# Minibinder variants against a Sphingobacteriaceae cAMP-binding domain

The target is the cAMP-binding domain of CRP or a regulatory subunit of cAMP-dependent protein kinases, from Sphingobacteriaceae.

Target sequence: MKQTYHTPASAFVPLLFYWTHYCPLDVSHHEWLHIHGKELTAKRGTRLFEPGDRGDYVYFVCDGLLATAWWDAEGNRRIDRFLPPLHSALTRNNLYTHRQVDYEVVALRKSVLICIPANALKAYKETCTEANTLVHVMEQKKLKQYRKKSRLMLIKHEIARYRAFATDDYMKSMRLLTFQEEQADYLGISRRTIARAMEQL

Starting minibinder: MKVRRALRKLWFNVGLLVGDEVDIDVEEAVEVKQSLAGDDDEKAVEAAMEYLDEHVGIEDLSDEFKYYARELLKWFLSR

Predicted complex (target, then binder):
């Protein structure tokens, strides 16, 4: 039976809050995290990653708001995922490839993050069950986000699409944390459409 | 304002972890407990933990979950 280990308040607390929800941790997990995790504060508008950058990381959000974003053929910003606290972004397609993702990671607000080198996490998960659990639940959260967005984007009527976004159990939290211009980039609709949809809610 | 902001962040994070099983009205939780705590950090922590026990709807929250929920609120208050 693993002994529970407690640490003082720090930027690691949000990650530990997330991780310990899924499995118990001991001192070795805390030591690993302090060795390999780096607290990072990002100003609003910071582009934490774009394709071609040197090095690959997992960015775990402790406070603030990140997004994964790209630019469509018409030059409009598109947001794939909002990343509020307890969400994360990996800058390559998976831990087993060197191919980087094709989107930017940006801070939509001043944010506090834990930054972990992708290769350190890959190595740890291969020898530590609890690290493998962490990677698994982080990827499941990403899958949930994409599944929900995929269903939203199939709704052709833009007002109905916004209402589904605004009332979904998970997405209603994203609506409360984001500006309408960001929601427009996320859903591929105009701010005027959002205003009309809000009148009918 | 410091306490209200921290409580909102706590309840959002709790809701993200347990939201598949319970809904949390973040603004209601903030409003009730901020009025009890004022700007006293220790009272805010105590009020939040009481609300968690009373209103989240998970009858057997683990000691570890409660510990890290408390530490998370302390972290938000320290910022």
């Amino acid at each position: 039976m693993k002994q529970t280990y407690h640490t003082p308040a720090s930027a690691f607390v949000p990650l530990l809050f997330y991780w310990t929800h899924y499995c118990p941790l001991d001192v070795s997990h805390h030591e690993w995290l302090h060795i390999h995790g780096k607290e990072l504060t990002a100003k609003r508008g910071t582009r934490l990653f774009e394709p071609g950058d040197r090095g690959d990381y997992v960015y775990f959000v402790c406070d603030g708001l990140l997004a994964t974003a790209w630019w469509d053929a018409e030059g409009n910003r598109r947001i794939d995922r909002f990343l509020p606290p307890l969400h994360s972004a990996l800058t390559r397609n998976n831990l087993y490839t060197h191919r980087q993702v094709d989107y930017e990671v940006v801070a939509l607000r001043k944010s506090v993050l834990i930054c972990i080198p992708a290769n350190a996490l890959k190595a740890y998960k291969e020898t530590c069950t609890e690290a493998n659990t962490l990677v698994h639940v982080m990827e499941q959260k990403k899958l949930k986000q994409y599944r929900k967005k995929s269903r939203l984007m199939l709704i052709k009527h833009e007002i109905a699409r916004y209402r589904a976004f605004a009332t979904d159990d998970y997405m209603k939290s994203m609506r409360l944390l984001t500006f309408q211009e960001e929601q427009a980039d996320y859903l591929g609709i105009s701010r005027r459409t959002i205003a009309r949809a809000m009148e009918q809610l | 304002m410091k306490v209200r902001r921290a409580l909102r962040k706590l309840w959002f994070n709790v809701g993200l972890l347990v939201g598949d099983e319970v809904d949390i009205d973040v603004e209601e939780a903030v409003e009730v407990k901020q009025s009890l705590a004022g700007d006293d950090d220790e009272k805010a922590v105590e009020a939040a933990m009481e609300y968690l026990d009373e209103h989240v709807g998970i009858e057997d929250l683990s000691d570890e979950f409660k510990y890290y929920a408390r530490e998370l609120l302390k972290w938000f208050l320290s910022r």

All structures and binding effects described here are computed predictions rather than measurements.

## Helix 4 and the margins of helix 1

The first variant makes three replacements in binder helix 4: E64→Q, L72→Y and F76→L. In the starting design, E64 rests on target T20, L72 covers target V13, P14 and F17, and F76 grazes target C62 and D63. Predicted affinity is essentially unchanged, so the starting design remains the current lead. Q64 adds a backbone hydrogen bond to target L25, Y72 trades V13 for target L86, and L76 has no lasting contact. Gains and losses may cancel.

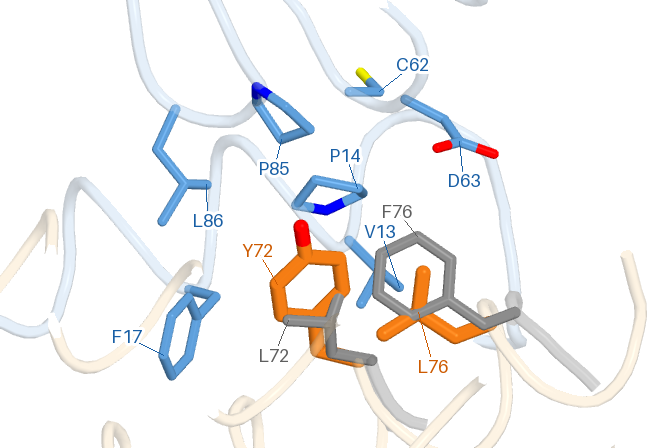
L72→Y and F76→L near target V13, P14, F17, C62, D63 and L86, with old side chains gray, new ones orange and target residues blue. Dashes in these pictures mark polar contacts in a single prediction; a bond that most other predictions lack is treated as absent in the text.

F76→L is next paired with V18→A in binder helix 1, where the valine only brushes target H21. Predicted affinity decreases, and the pair is dropped. Neither smaller side chain holds a target contact, and binder L72 loses target V13. Trimming these peripheral hydrophobic residues may loosen the packing that supports the interface, though their effects cannot be separated.

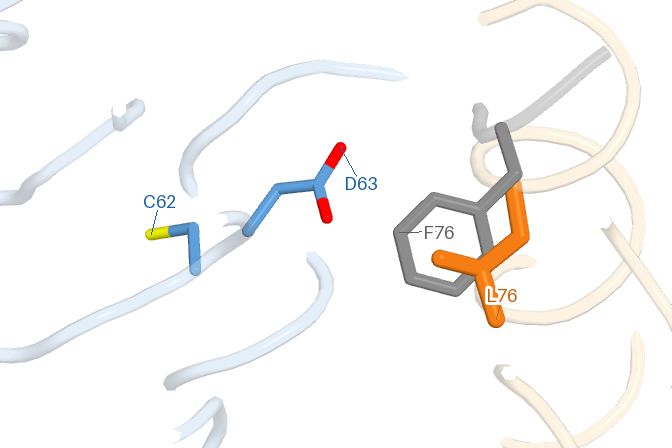
F76→L beside target C62 and D63.

L10→F changes a helix 1 residue with no steady contact to the target. Predicted affinity increases, and this variant becomes the current lead. F10 also stays off the target, but binder L16 gains a backbone hydrogen bond to target K141, binder L17 shifts from target L86 to Y22, and binder E64 bonds to the backbone of target L25. The larger ring probably acts indirectly, perhaps by adjusting how helix 1 sits.

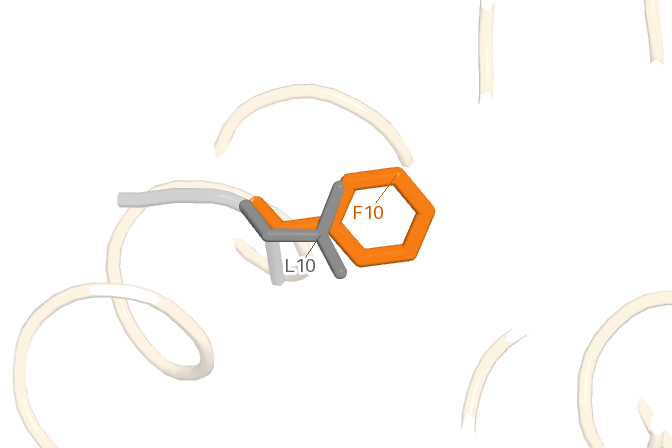
L10→F, with no target residue close enough to be drawn.

## Along the face of helix 4

F65→E, E71→S and F76→V are introduced together. In the current lead, F65 lies against target F17, T20 and H21, E71 touches target V13, and F76 touches target D63. Predicted affinity decreases sharply, and none is kept. E65 hydrogen-bonds to H21 but leaves F17, S71 retains V13, and V76 loses its contact. Placing a carboxylate beside an aromatic patch could carry a desolvation cost, although the other two replacements may share the blame.

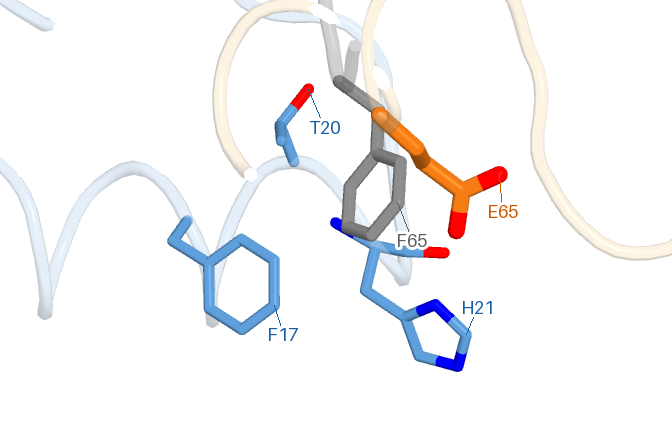
F65→E next to target F17, T20 and H21.

E64→Q is now tested alone. The glutamate, near the start of helix 4, contacts target T20 and L25 and hydrogen-bonds to the L25 backbone. The result is an increase in predicted affinity, and Q64 joins F10 in the current lead. Glutamine preserves those contacts and adds a hydrogen bond to target Y5, while binder Y68 gains one to target H30. A neutral amide can both donate and accept hydrogen bonds, which likely suits this uncharged patch. In the first variant, its benefit may have been masked by the accompanying replacements or the absence of F10.

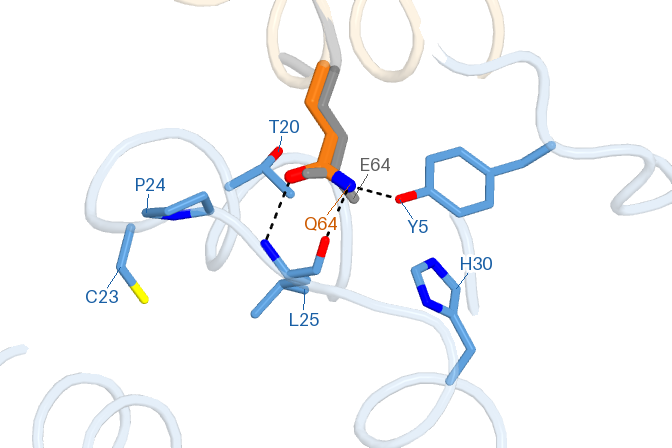
E64→Q among target Y5, T20, C23, P24, L25 and H30.

At the far end of helix 4, S78→A removes a hydroxyl from a residue that only skims target A9. Predicted affinity holds steady, and the lead keeps serine. A78 makes no persistent contact, suggesting that this edge position contributes little.

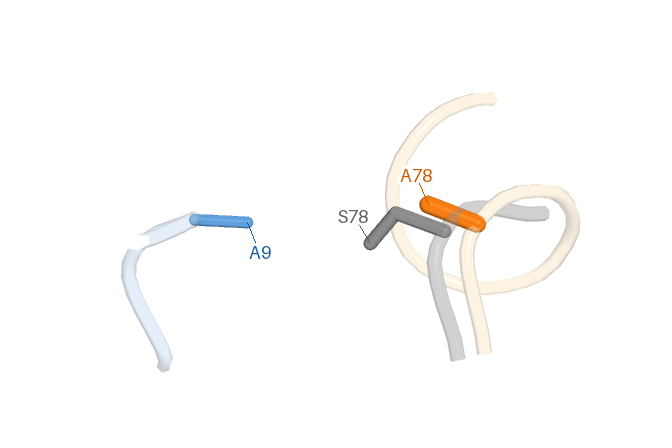
S78→A near target A9.

## Around target F17 and P84–H87

The next variant combines L16→I in helix 1 with A69→L in helix 4. Binder L16 rests on target P84 and hydrogen-bonds through its backbone to target K141, while A69 touches target F17. Predicted affinity decreases, so both are set aside. I16 contacts target L86, H87 and Y170 instead, without the K141 bond, and L69 still touches only F17. Binder D23 also comes close to the like-charged target D169. Branching near the backbone at 16, or extra bulk at 69, may shift the binder into a less favorable position.

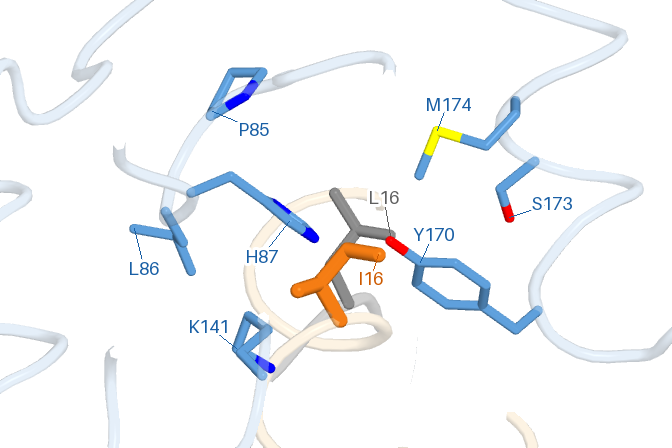
L16→I amid target P85, L86, H87, K141 and Y170.

F65→S, on its own, removes the ring that meets target F17, T20 and H21. There is no appreciable change in predicted affinity, and the lead retains F65. Serine keeps T20 and H21 and hydrogen-bonds to the F17 backbone. Meanwhile, binder L61 moves against F17 and H21, and the backbone of binder D60 bonds to H21. These neighbors appear to compensate, so a ring at 65 is not essential.

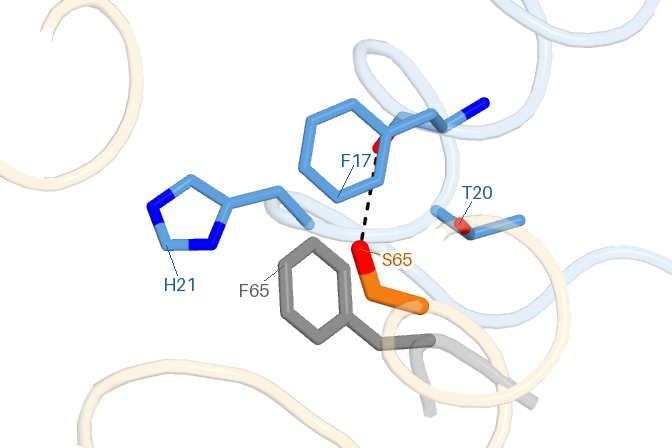
F65→S beside target F17, T20 and H21.

L17→F, Q64→K and F65→L alter both contacting helices. Binder L17 sits among target F17, Y18, H21 and Y22. Q64 bonds to target Y5 and L25 and rests on T20, and F65 covers target F17, T20 and H21. A large decrease in predicted affinity follows, and the lead stands. The new phenylalanine keeps the leucine's partners and adds target L86, but K64 retains only the L25 backbone bond, and L65 loses T20. Crowding in the aromatic cluster and poorer contact around T20 are both plausible causes.

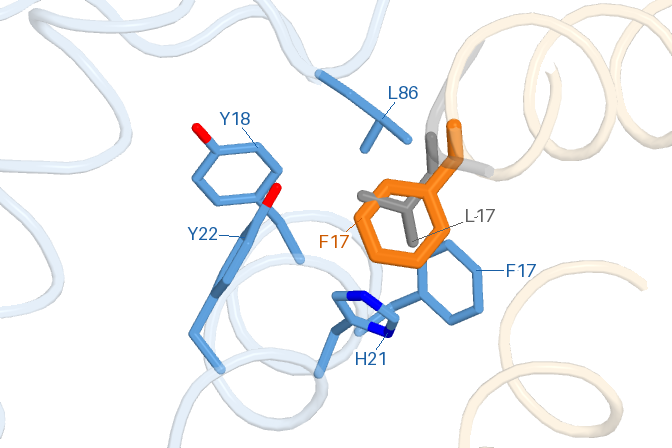
Binder L17→F within target F17, Y18, H21, Y22 and L86.

Another variant pairs L17→I, in the same aromatic cluster, with Y67→F in helix 4, where the tyrosine lightly touches target Q3, H6 and T7. Here predicted affinity decreases, and neither replacement is carried forward. I17 exchanges target Y22 for L86, while F67 settles against target Y5. Leucine's shape may fit the cluster better, or the tyrosine hydroxyl may be useful beside the target's polar N-terminal loop.

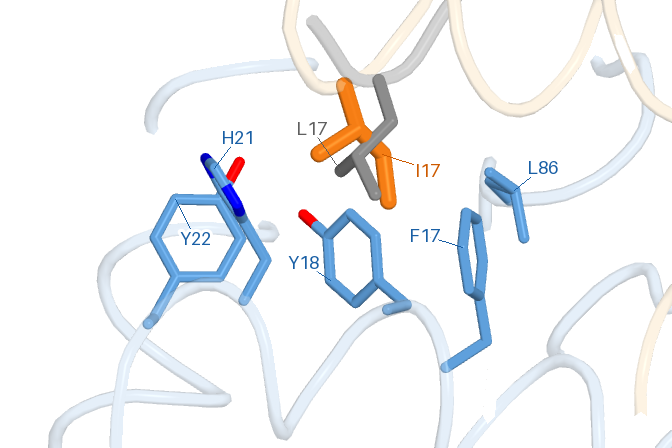
Binder L17→I facing target F17, Y18, H21, Y22 and L86.

F65→V comes with E71→Q, changing the helix 4 residues that meet the target's F17, T20 and H21 patch and its V13, respectively. Predicted affinity decreases relative to the current lead, which is retained. Q71 keeps V13 and adds a hydrogen bond to the backbone of target T7, but V65 reaches only T20. Unlike serine, valine cannot offer a side-chain hydrogen bond in place of the lost packing, and binder L61 does not fill in. That could explain the difference, though Q71 may also contribute.

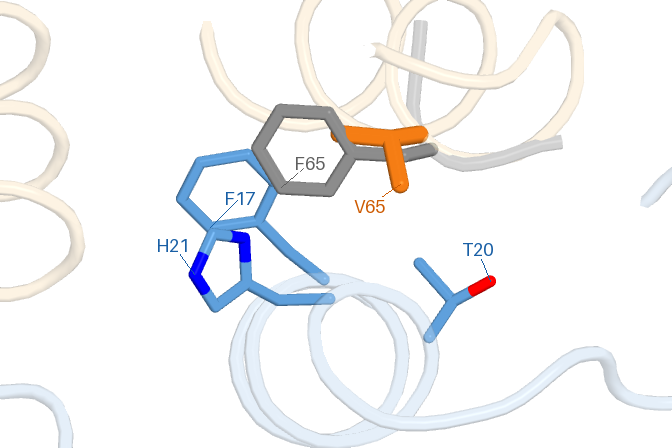
F65→V near target F17, T20 and H21.

## Helix 1, its adjoining loop and neighboring helices

W11→F and N13→T both lie in helix 1. W11 has no steady target contact, and N13 touches target L86. With this pair, predicted affinity increases, and it enters the current lead. F11 remains off the target, while T13 contacts both P85 and L86. Binder L16 also gains target P85, and binder D23 forms a salt bridge with target K172, although binder L72 loses target V13. Threonine's methyl group plausibly suits the nonpolar proline and leucine, but an indirect effect of F11 is also possible.

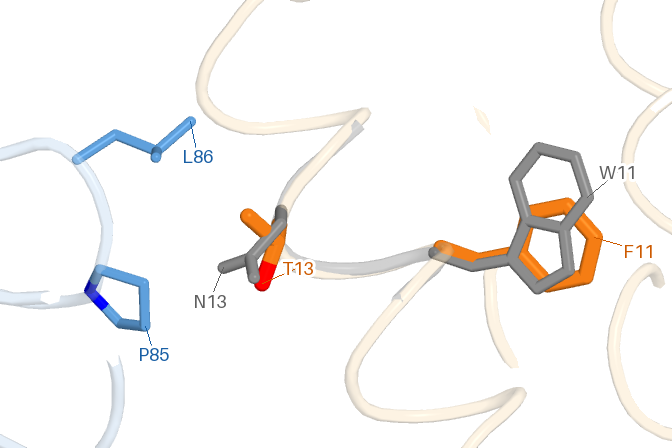
N13→T and W11→F, with target P85 and L86.

K66→R exchanges one positive side chain for another at a helix 4 position with no regular target partner. Predicted affinity stays about level, and lysine is kept. Arginine finds no partner either, which probably explains the lack of effect.

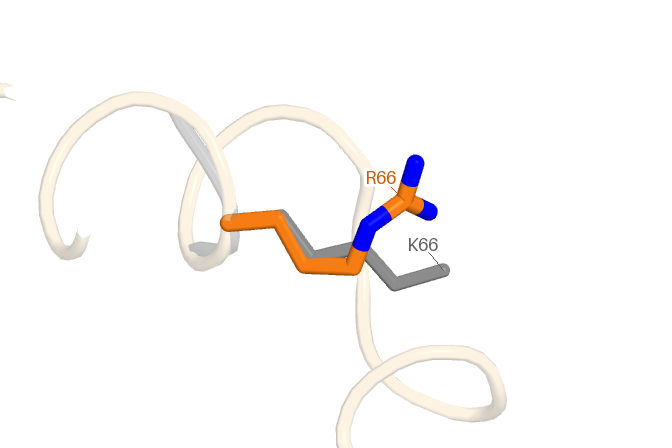
K66→R, with no target residue near enough to show.

L72→F enlarges the helix 4 residue that currently covers target P14 and F17. The replacement leaves predicted affinity much the same and is not adopted. F72 additionally reaches target V13 and L86, and binder R79 gains a salt bridge to target E39. However, the binder's L16 loses target P85, its W75 loses target S10, and its D23 no longer pairs with target K172. The ring seems to fit at the cost of contacts elsewhere.

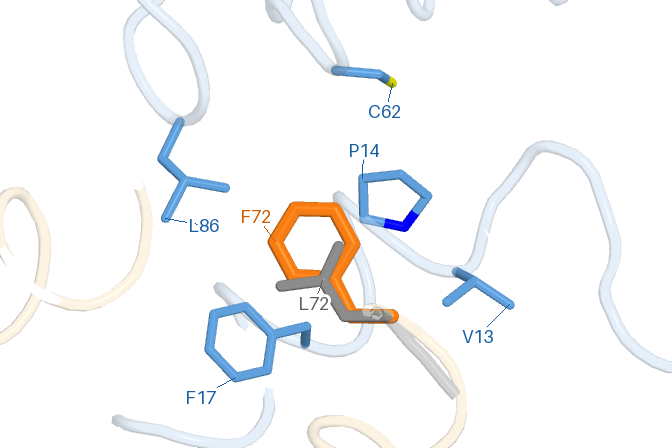
L72→F against target V13, P14, F17, C62 and L86.

In the loop after helix 1, D23→E lengthens the side chain that pairs with target K172. Predicted affinity shows no real change, so the lead keeps aspartate. E23 maintains the salt bridge but also approaches the negatively charged target D169, which may cancel any advantage of its longer reach.

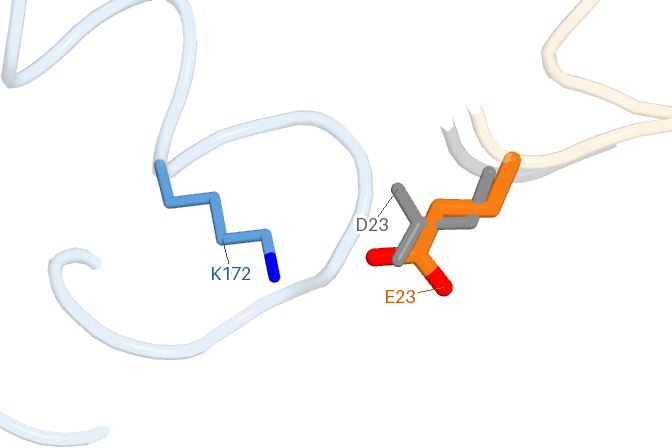
D23→E beside target K172.

D23→E is then combined with G15→L in helix 1 and D53→I in helix 3. Of the old residues, only D23 has a steady target contact, its salt bridge to K172. Predicted affinity increases, and all three are carried forward. L15 just reaches target S173, I53 stays off the target, and E23 sits near target D169 without the salt bridge. Binder F12 moves from target S173 to L176, binder L17 regains target L86, and binder L72 regains target V13. Since E23 alone changed little, the gain probably involves L15, I53 or the combination. Leucine in place of flexible glycine could steady helix 1, but the direct contacts do not settle the cause.

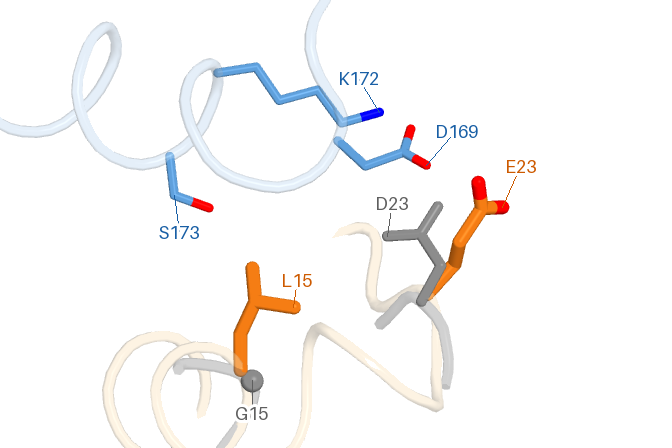
D23→E and G15→L near target D169, K172 and S173.

## The overall design and what the target favors

This last variant is the best overall, carrying L10→F, W11→F, N13→T, G15→L, D23→E, D53→I and E64→Q. Its predicted affinity shows a large increase over the starting design, and its interface is modelled with confidence.

Final minibinder: MKVRRALRKFFFTVLLLVGDEVEIDVEEAVEVKQSLAGDDDEKAVEAAMEYLIEHVGIEDLSDQFKYYARELLKWFLSR

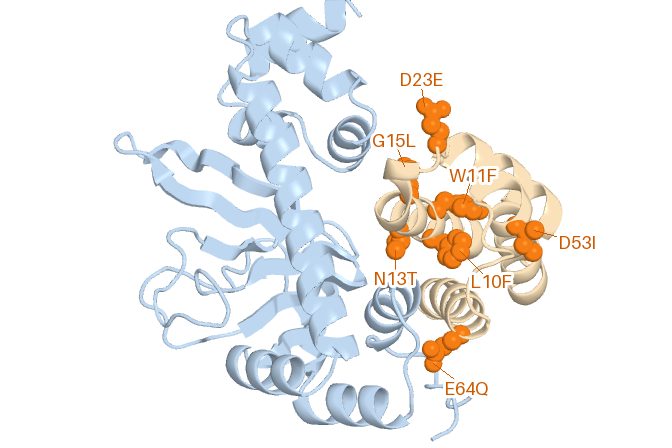
The whole final complex, with the target pale blue, the binder pale orange and side chains that differ from the start as orange spheres.

The predictions favor a mostly hydrophobic face built from helices 1 and 4. On helix 1, binder F12 covers target L176 and L177, L16 and T13 meet the target's P84–H87 stretch, and L17 fills the cluster of target F17, Y18, H21 and Y22. On helix 4, binder F65, Y68, A69 and L72 surround target F17, while W75 spans target S10, A11, P14, C62, D63 and V112. Y68 and W75 are never replaced, so their importance is inferred from contacts alone.

Polar groups border this face. Binder K9 and R79 pair with target D63, binder D20 pairs with target K144, and binder Y67 bonds to the backbone of target T7. At position 64, the predictions favor neutral glutamine over glutamate. They also favor phenylalanine at 10, despite its lack of direct contact, and support F11 with T13, and L15 with E23 and I53, only as groups. Position 65 tolerates serine, and 72 tolerates phenylalanine.

The predictions argue for caution with isoleucine at 16 or 17, phenylalanine at 17, extra bulk at 69, lysine at 64, glutamate, leucine or valine at 65, and smaller side chains at 18 and 76. Each of these warnings comes from combined replacements, so none identifies a single cause.